Mutating a nanobody against a DUF2750 domain-containing protein

The target is a DUF2750 domain-containing protein: MKEQYLKNAEAFVGDVCDSLVLYGLFSEDNGWANCHAHDNSDAQAVYLFWSSEKLAKKLQNSEWADYKITAIELGVFLDSWLDGMQKQQVFAGLNWDENLYGLEIEAQVVKNSLLEKAQDISQNEAEELH

The starting nanobody, numbered sequentially along its chain: EVQLVESGGGVVQPGGSLRLSCAASGSPLSSYWMTWYRQAAGIERELIATIIRSGKTGYVDSVKGRFTISRDNSENTMYLQMNSLRAEDTGLYYCAALERVGDTRSFYWGQGTLVTVSS

Folding the sequences together gives this model.
């Protein structure tokens, strides 16, 4: 169970470093899909992201049915989203399943993981991300 | 510092193709993280595709396999080859250059070029 959640988070990191894009669910009325943290009492919220539209689409047949799958460029995520989320104590849920099961991850940890994975792939990609 | 001018938009039938160009002046486009966005009526600009300094490309899932971003550094021009066009691809297409200087982040935008996909 927790091993699968870790695999899902690691797949997000690998896939996003390869594709340079990630997805959230967005509503003009409600903003970005998020939920309350269960595992982290310090967290103000958990914002949800997916490495593909297919994964995000599994969540649209629930309380987020009216939300639009919306792409975020990896550079924007690294430079604006994760830094802002860290300052506001907002955690990330990466590639959570259709039942909303997954790890709640501190924004700085997500950022560090993405930067390290980029270095594992190639030095040029690591330089672009840094 | 960089000025961007898009061209190549037009009217095309579903299933057709267009190639968009983004000509850069004032700075080499190879100094930037270059991106195509599109905007349909009543909608915020959407990310389509990106090409970073190393030449690595990225695409949103809805255009993968249909759109190809490329650049020609000797012409200082970025391209978007759009194939298998659909009605939902209709919109104003912008190129953008992202400059990152420390914690400061600047976007430079072109004026846009209109793509209409209709029968």
């Amino acid at each position: 169970m927790k091993e699968q959640y870790l695999k899902n988070a690691e797949a997000f990191v690998g896939d996003v470093c390869d594709s340079l894009v990630l997805y959230g669910l967005f509503s003009e009325d409600n903003g970005w899909a998020n939920c309350h943290a269960h595992d982290n009492s310090d967290a103000q919220a958990v914002y949800l992201f997916w490495s593909s539209e297919k994964l995000a689409k599994k969540l649209q047949n629930s309380e987020w049915a009216d939300y639009k799958i919306t792409a975020i460029e990896l550079g924007v995520f690294l430079d604006s989203w994760l830094d802002g989320m860290q300052k506001q104590q907002v955690f990330a849920g990466l590639n959570w399943d259709e039942n909303l099961y997954g790890l709640e991850i501190e924004a700085q940890v997500v950022k560090n993981s993405l930067l390290e994975k980029a270095q594992d792939i190639s030095q040029n990609e690591a330089e672009e991300l840094h | 510092e960089v000025q961007l001018v898009e061209s190549g938009g037009g009217v095309v039938q579903p299933g057709g193709s267009l190639r968009l160009s983004c000509a850069a002046s004032g700075s080499p486009l190879s100094s930037y993280w270059m991106t195509w966005y599109r905007q349909a009526a009543g909608i915020e600009r959407e990310l389509i595709a990106t090409i970073i300094r190393s030449g690595k490309t990225g695409y949103v899932d809805s255009v993968k396999g249909r759109f190809t971003i490329s650049r020609d550094n000797s012409e200082n021009t970025m391209y978007l080859q759009m194939n298998s066009l659909r009605a939902e691809d209709t919109g104003l297409y912008y190129c953008a250059a992202l400059e990152r200087v420390g914690d400061t982040r600047s976007f430079y935008w072109g004026q846009g070029t209109l793509v209409t996909v209709s029968s």

All structures here are computer models, and every effect on binding is predicted from those models rather than measured.

The first mutant, G58S, is predicted to lower affinity. G58, in the binder's CDR2, only grazes target S19 and L20, and with serine there the nanobody cannot be placed reliably. Glycine has no side chain and allows unusual backbone angles, so the position may need its small size or its flexibility. The starting sequence remains the working design.

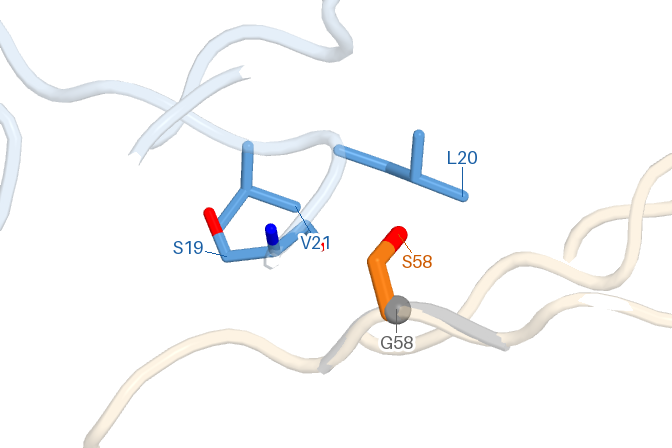
G58S laid onto the earlier pose, with the old residue in gray, the new side chain in orange and target S19, L20 and V21 in blue. The close-ups each come from a single predicted structure, whose polar contacts are dashed; the text counts only contacts that most of the models share.

Y59S is a probable improvement in modelled binding. The CDR2 tyrosine brushes target S19, V21 and Y23, and serine stays marginally in touch with S19 and V21. Nearby, binder R53 and K56 gain hydrogen bonds to the target backbone at Q123 and C17, while losing, respectively, packing against target E128 and a salt bridge to D18. The contacts at position 59 do not themselves explain the gain. Y59S joins the working design.

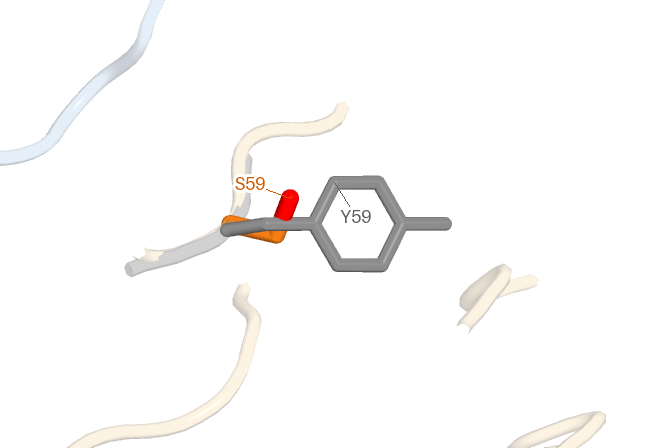
Y59S, with no target residue close enough to be drawn.

Consider T50Y, which is predicted to hurt binding severely. T50 in CDR2 rests against target L20 and hydrogen-bonds to E73, whereas the mutant has no dependable binding mode. Tyrosine also offers a hydroxyl, but at the end of a long, rigid side chain that probably cannot fit here. T50 stays.

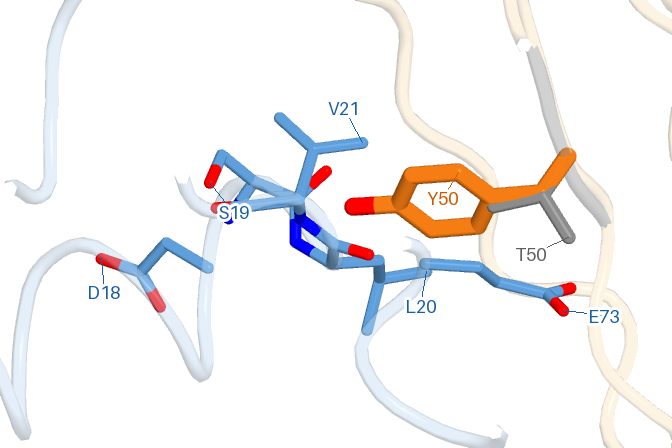
T50Y laid onto the earlier pose, near target L20, V21 and E73.

Mutant I52S is computed to be strongly affinity-lowering. The CDR2 isoleucine lies against target L20, and without it the model finds no convincing complex. A small, polar serine presumably cannot cover the leucine as a branched hydrocarbon does. The working design keeps I52.

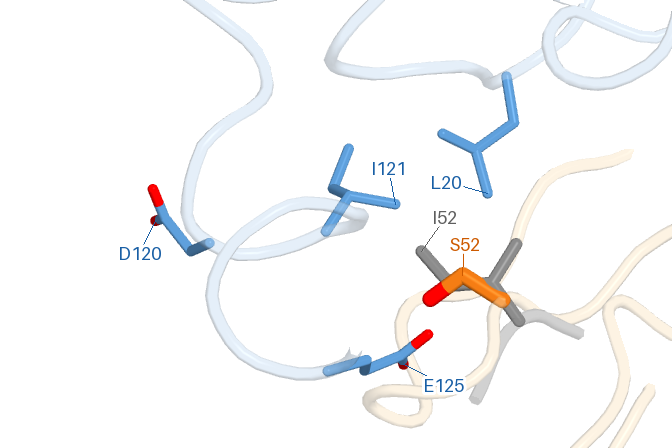
I52S beside target L20, D120, I121 and E125.

For L98F, the prediction is a probable improvement. L98 in CDR3 scarcely reaches target E73 and Q123, but phenylalanine settles against G75, V76, D79 and Q123. Binder R105 also gains a salt bridge to target D83, although binder T35 loses its hydrogen bond to E73. The broad ring appears to fill space along the target helix that leucine leaves open. L98F is carried forward.

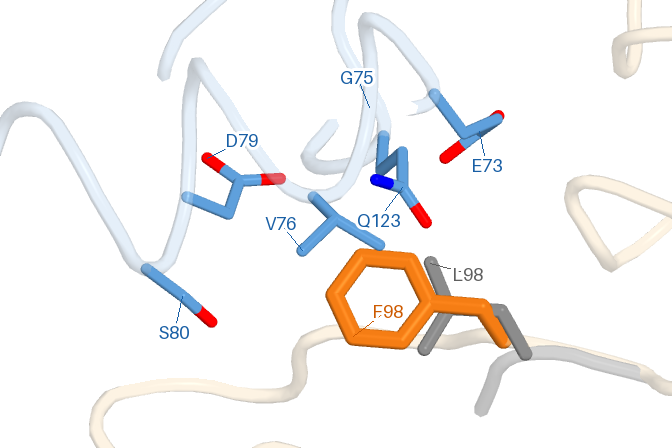
L98F among target E73, G75, V76, D79 and Q123.

Now take R53S+R105F, which leaves predicted binding about the same. In CDR2, R53 lies against target Q123 and hydrogen-bonds to its backbone, while serine makes no lasting contact. In CDR3, phenylalanine preserves the packing of R105 against target D79 and S80, but not its hydrogen bond to the D79 backbone or its salt bridge to D83. Binder I52 leaves target D120, and binder T35 regains its bond to E73, perhaps offsetting some losses. Neither mutation is kept.

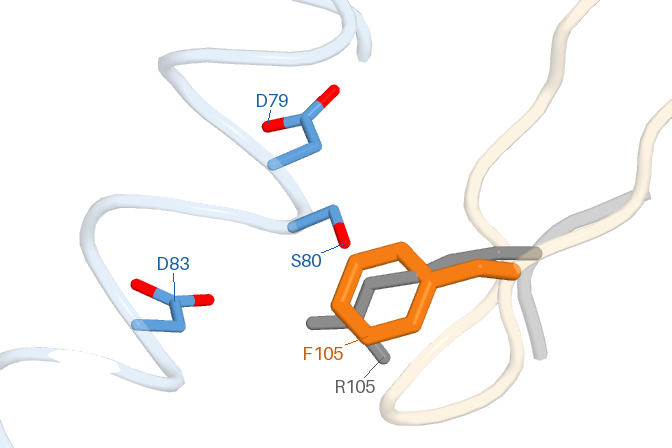
R105F beside target D79, S80 and D83.

Mutant R105N is predicted to preserve affinity. Asparagine replaces the arginine's contacts along target D79, S80 and D83 with a hydrogen bond to S80, and binder R100 takes up the bond to the D79 backbone. Binder W33, I52 and R53 lose some contact. With both phenylalanine and asparagine tolerated, the salt bridge from position 105 seems dispensable. The working design is unchanged.

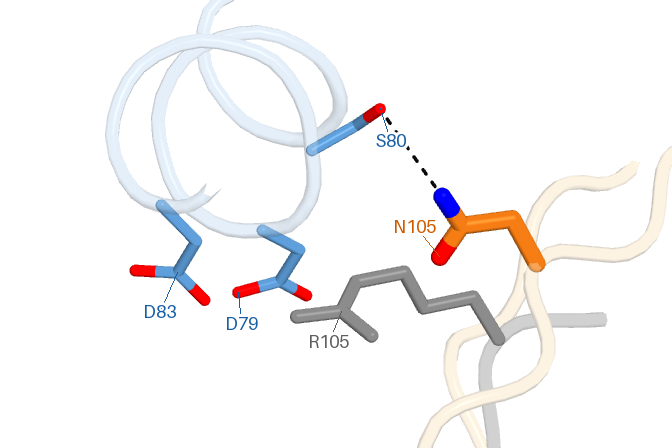
R105N beside target D79, S80 and D83.

W33A+S54R is a probable impairment, and a large one, in modelled binding. W33 in CDR1 spreads across target E73, L74, G75, I121 and Q123, and S54 in CDR2 hydrogen-bonds to target D120. The mutant yields no trustworthy placement. Alanine may leave a cavity, or arginine may be too long for the serine's site, but the pair does not separate these effects. Both are discarded.

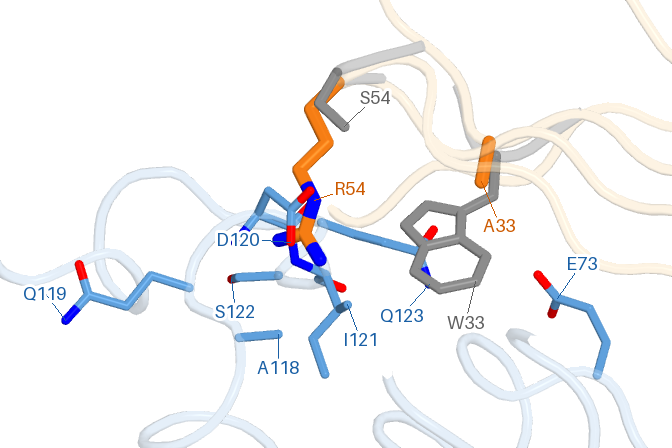
W33A+S54R laid onto the earlier pose, near target E73, D120, I121 and Q123.

Turn to R100K, which is expected to make little difference to binding. R100 in CDR3 forms salt bridges with target D79 and D83, close to the like-charged K111. Lysine still lies against D79 and pairs with D83, but loses the D79 salt bridge, and binder R53 loses its bond to the target Q123 backbone. Either basic side chain apparently suits this acidic patch. R100 is retained.

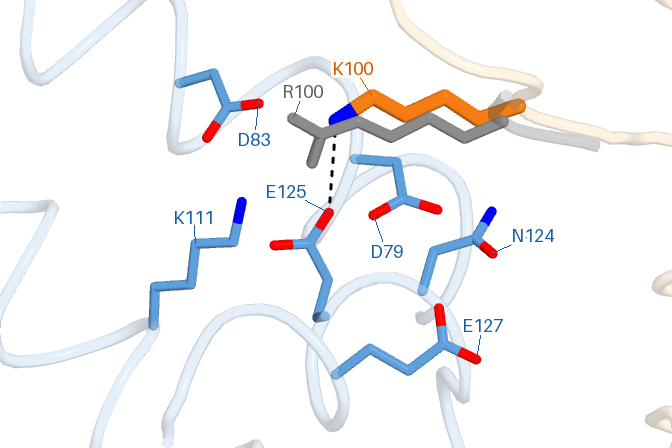
R100K near target D79, D83, K111 and N124.

Mutant F98H is computed to be affinity-preserving. Histidine gives up the phenylalanine's contacts with target G75, V76, D79 and Q123, and instead touches and hydrogen-bonds to E73. The nanobody shifts, with its W33 leaving target L74 and I121 for E128 and L129. A polar ring thus seems to support a different arrangement of similar quality. F98 remains in the working design.

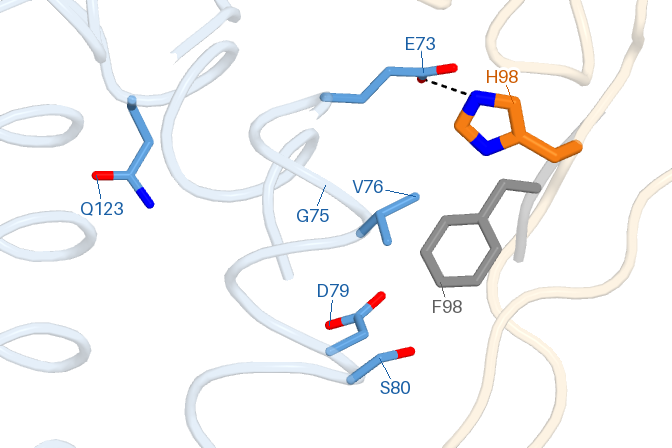
F98H among target E73, G75, V76, D79 and Q123.

For K56T+R100K, the prediction is a probable impairment. K56 in CDR2 lies along target D18 and L20 and reaches the backbone of C17. Threonine keeps L20 and hydrogen-bonds to target D120, but loses C17 and D18. Binder I52 and R53 also lose contact with target D120 and Q123, respectively. K100 behaves as it does alone, so the cost probably comes from shortening residue 56, or from the combination. The pair is dropped.

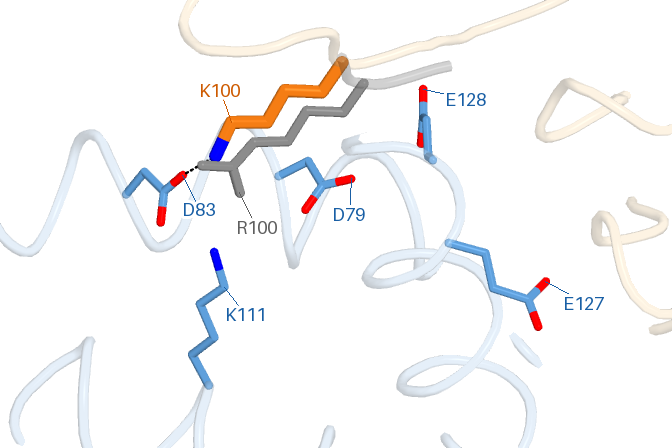
The R100K mutation of this pair, near target D79, D83 and K111.

Consider R100Y, which is predicted to hurt binding greatly. Tyrosine cannot form the arginine's salt bridges to target D79 and D83, and no well-defined complex emerges. Since lysine is tolerated, the cause could be either the lost charge or a rigid ring where a flexible chain fits. The working design keeps R100.

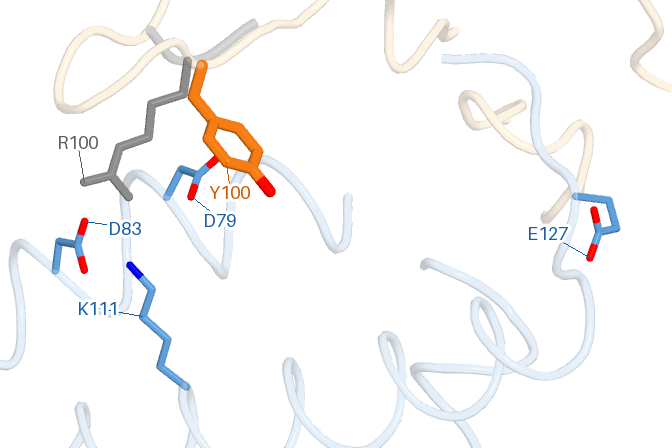
R100Y near target D79, D83, K111 and E127.

Mutant G58W is modelled as sharply affinity-lowering. Where glycine just skims target S19 and L20, tryptophan leaves the nanobody without a credible fit. Serine is unfavorable here and tryptophan far more so, a trend that suggests too little room for a side chain. G58 stays.

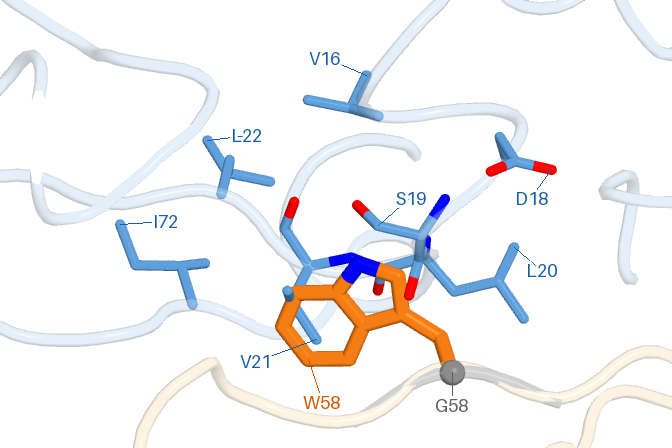
G58W laid onto the earlier pose, near target S19, L20, V21 and I72.

W33L+E99R is a probable improvement in computed binding. Leucine holds on to target E73, G75 and Q123 while releasing L74 and I121. Residue 99 in CDR3 stays peripheral, near target Q123 as glutamate and E125 as arginine. Binder T35 now touches and hydrogen-bonds to target E73, and framework E44 meets target E28. In exchange, binder T50 leaves L20, R53 loses its bond to the Q123 backbone, and R100 loses its salt bridge to D79. Leucine may let T35 approach, and the charge reversal may suit an acidic target, but neither is tested alone. Both enter the working design.

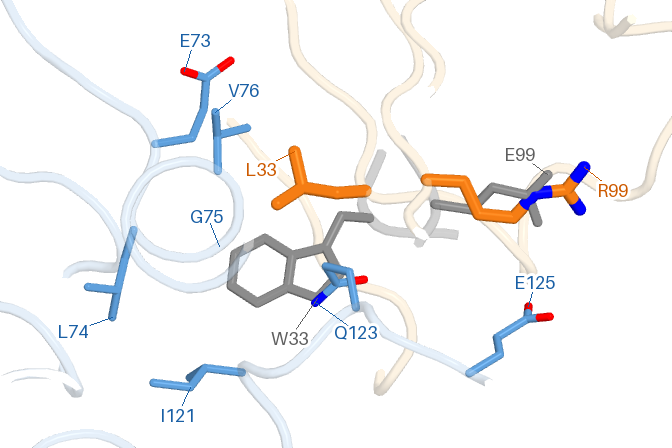
W33L+E99R with target E73, G75, I121, Q123 and E125.

Now take R100S, which leaves predicted binding essentially unchanged. Serine loses the arginine's contacts with target D79 and D83, but also avoids the like charge of K111. It keeps the packing against target N124 and the backbone-to-backbone hydrogen bond with E125, and adds a hydrogen bond to N124. In this background, at least, position 100 needs no charge, which points to shape as the likelier problem with tyrosine. R100S is not adopted.

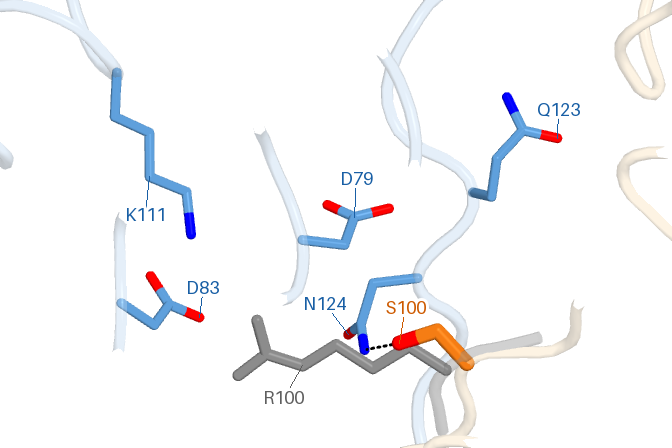
R100S near target D79, D83, K111 and N124.

For L33N+F107L, the prediction is a probable impairment. Asparagine hydrogen-bonds to target E73 and Q123, but lacks the leucine's packing against E73 and G75. In CDR3, F107 rests on target V76, while leucine there finds no steady partner. Binder T35 and Y37 lose their hydrogen bonds to E73, although T50 gains packing. The new polar contacts seem not to repay what is lost, though the blame cannot be assigned to either mutation. Neither is kept.

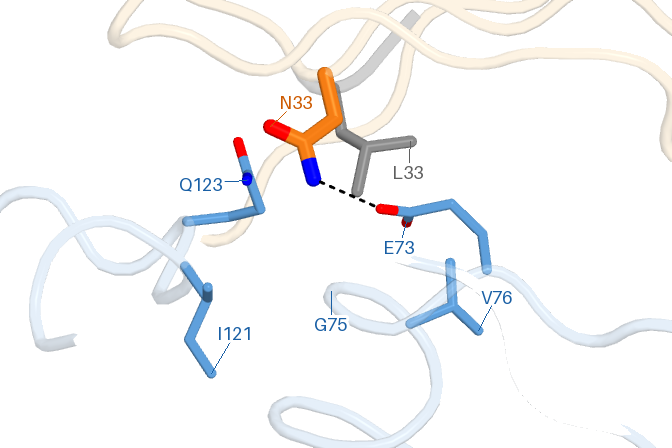
L33N among target E73, G75, V76 and Q123.

The best design of the series carries W33L+Y59S+L98F+E99R. It is predicted to bind far better than the starting nanobody, with moderate confidence in its modelled interface. Its sequence is: EVQLVESGGGVVQPGGSLRLSCAASGSPLSSYLMTWYRQAAGIERELIATIIRSGKTGSVDSVKGRFTISRDNSENTMYLQMNSLRAEDTGLYYCAAFRRVGDTRSFYWGQGTLVTVSS

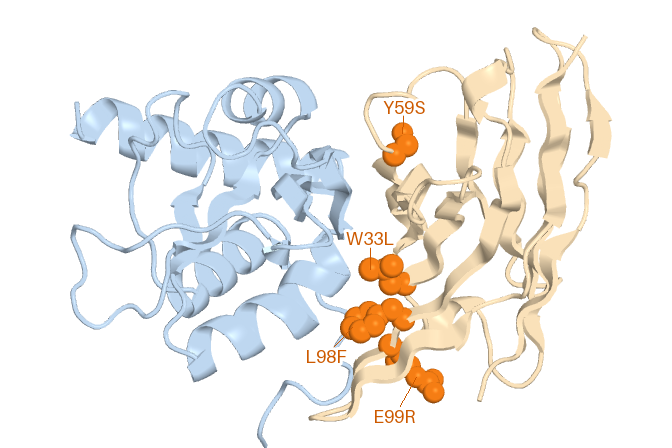
The final complex, with the target in pale blue, the binder in pale orange and the side chains that differ from the start as orange spheres.

Against this target, the predictions favor a binder that covers the surface around E73, G75, V76 and Q123 with well-fitted nonpolar side chains. Leucine at binder position 33 and phenylalanines at 98 and 107 do this, with histidine a tolerated alternative at 98. The hydroxyls of binder T35 and Y37 satisfy the carboxylate of target E73, and framework L47 extends the packing to target V21, A71 and I72. Around target L20 and D120, the favored CDR2 has a compact threonine at 50, a hydrophobic isoleucine at 52, a hydrogen-bonding serine at 54 and a long, basic lysine at 56, followed by glycine at 58 and serine rather than tyrosine at 59.

Binder arginines at 53, 100 and 105 complement target E125 and D83, but each can be replaced at little predicted cost in the backgrounds tried. The predictions disfavor tyrosine at 50 or 100, a side chain at 58 and serine at 52. On the less direct evidence of paired mutations, they also disfavor a very small or polar residue at 33 and a short one at 56. Although this surface is acidic, fit appears to matter more than any single salt bridge.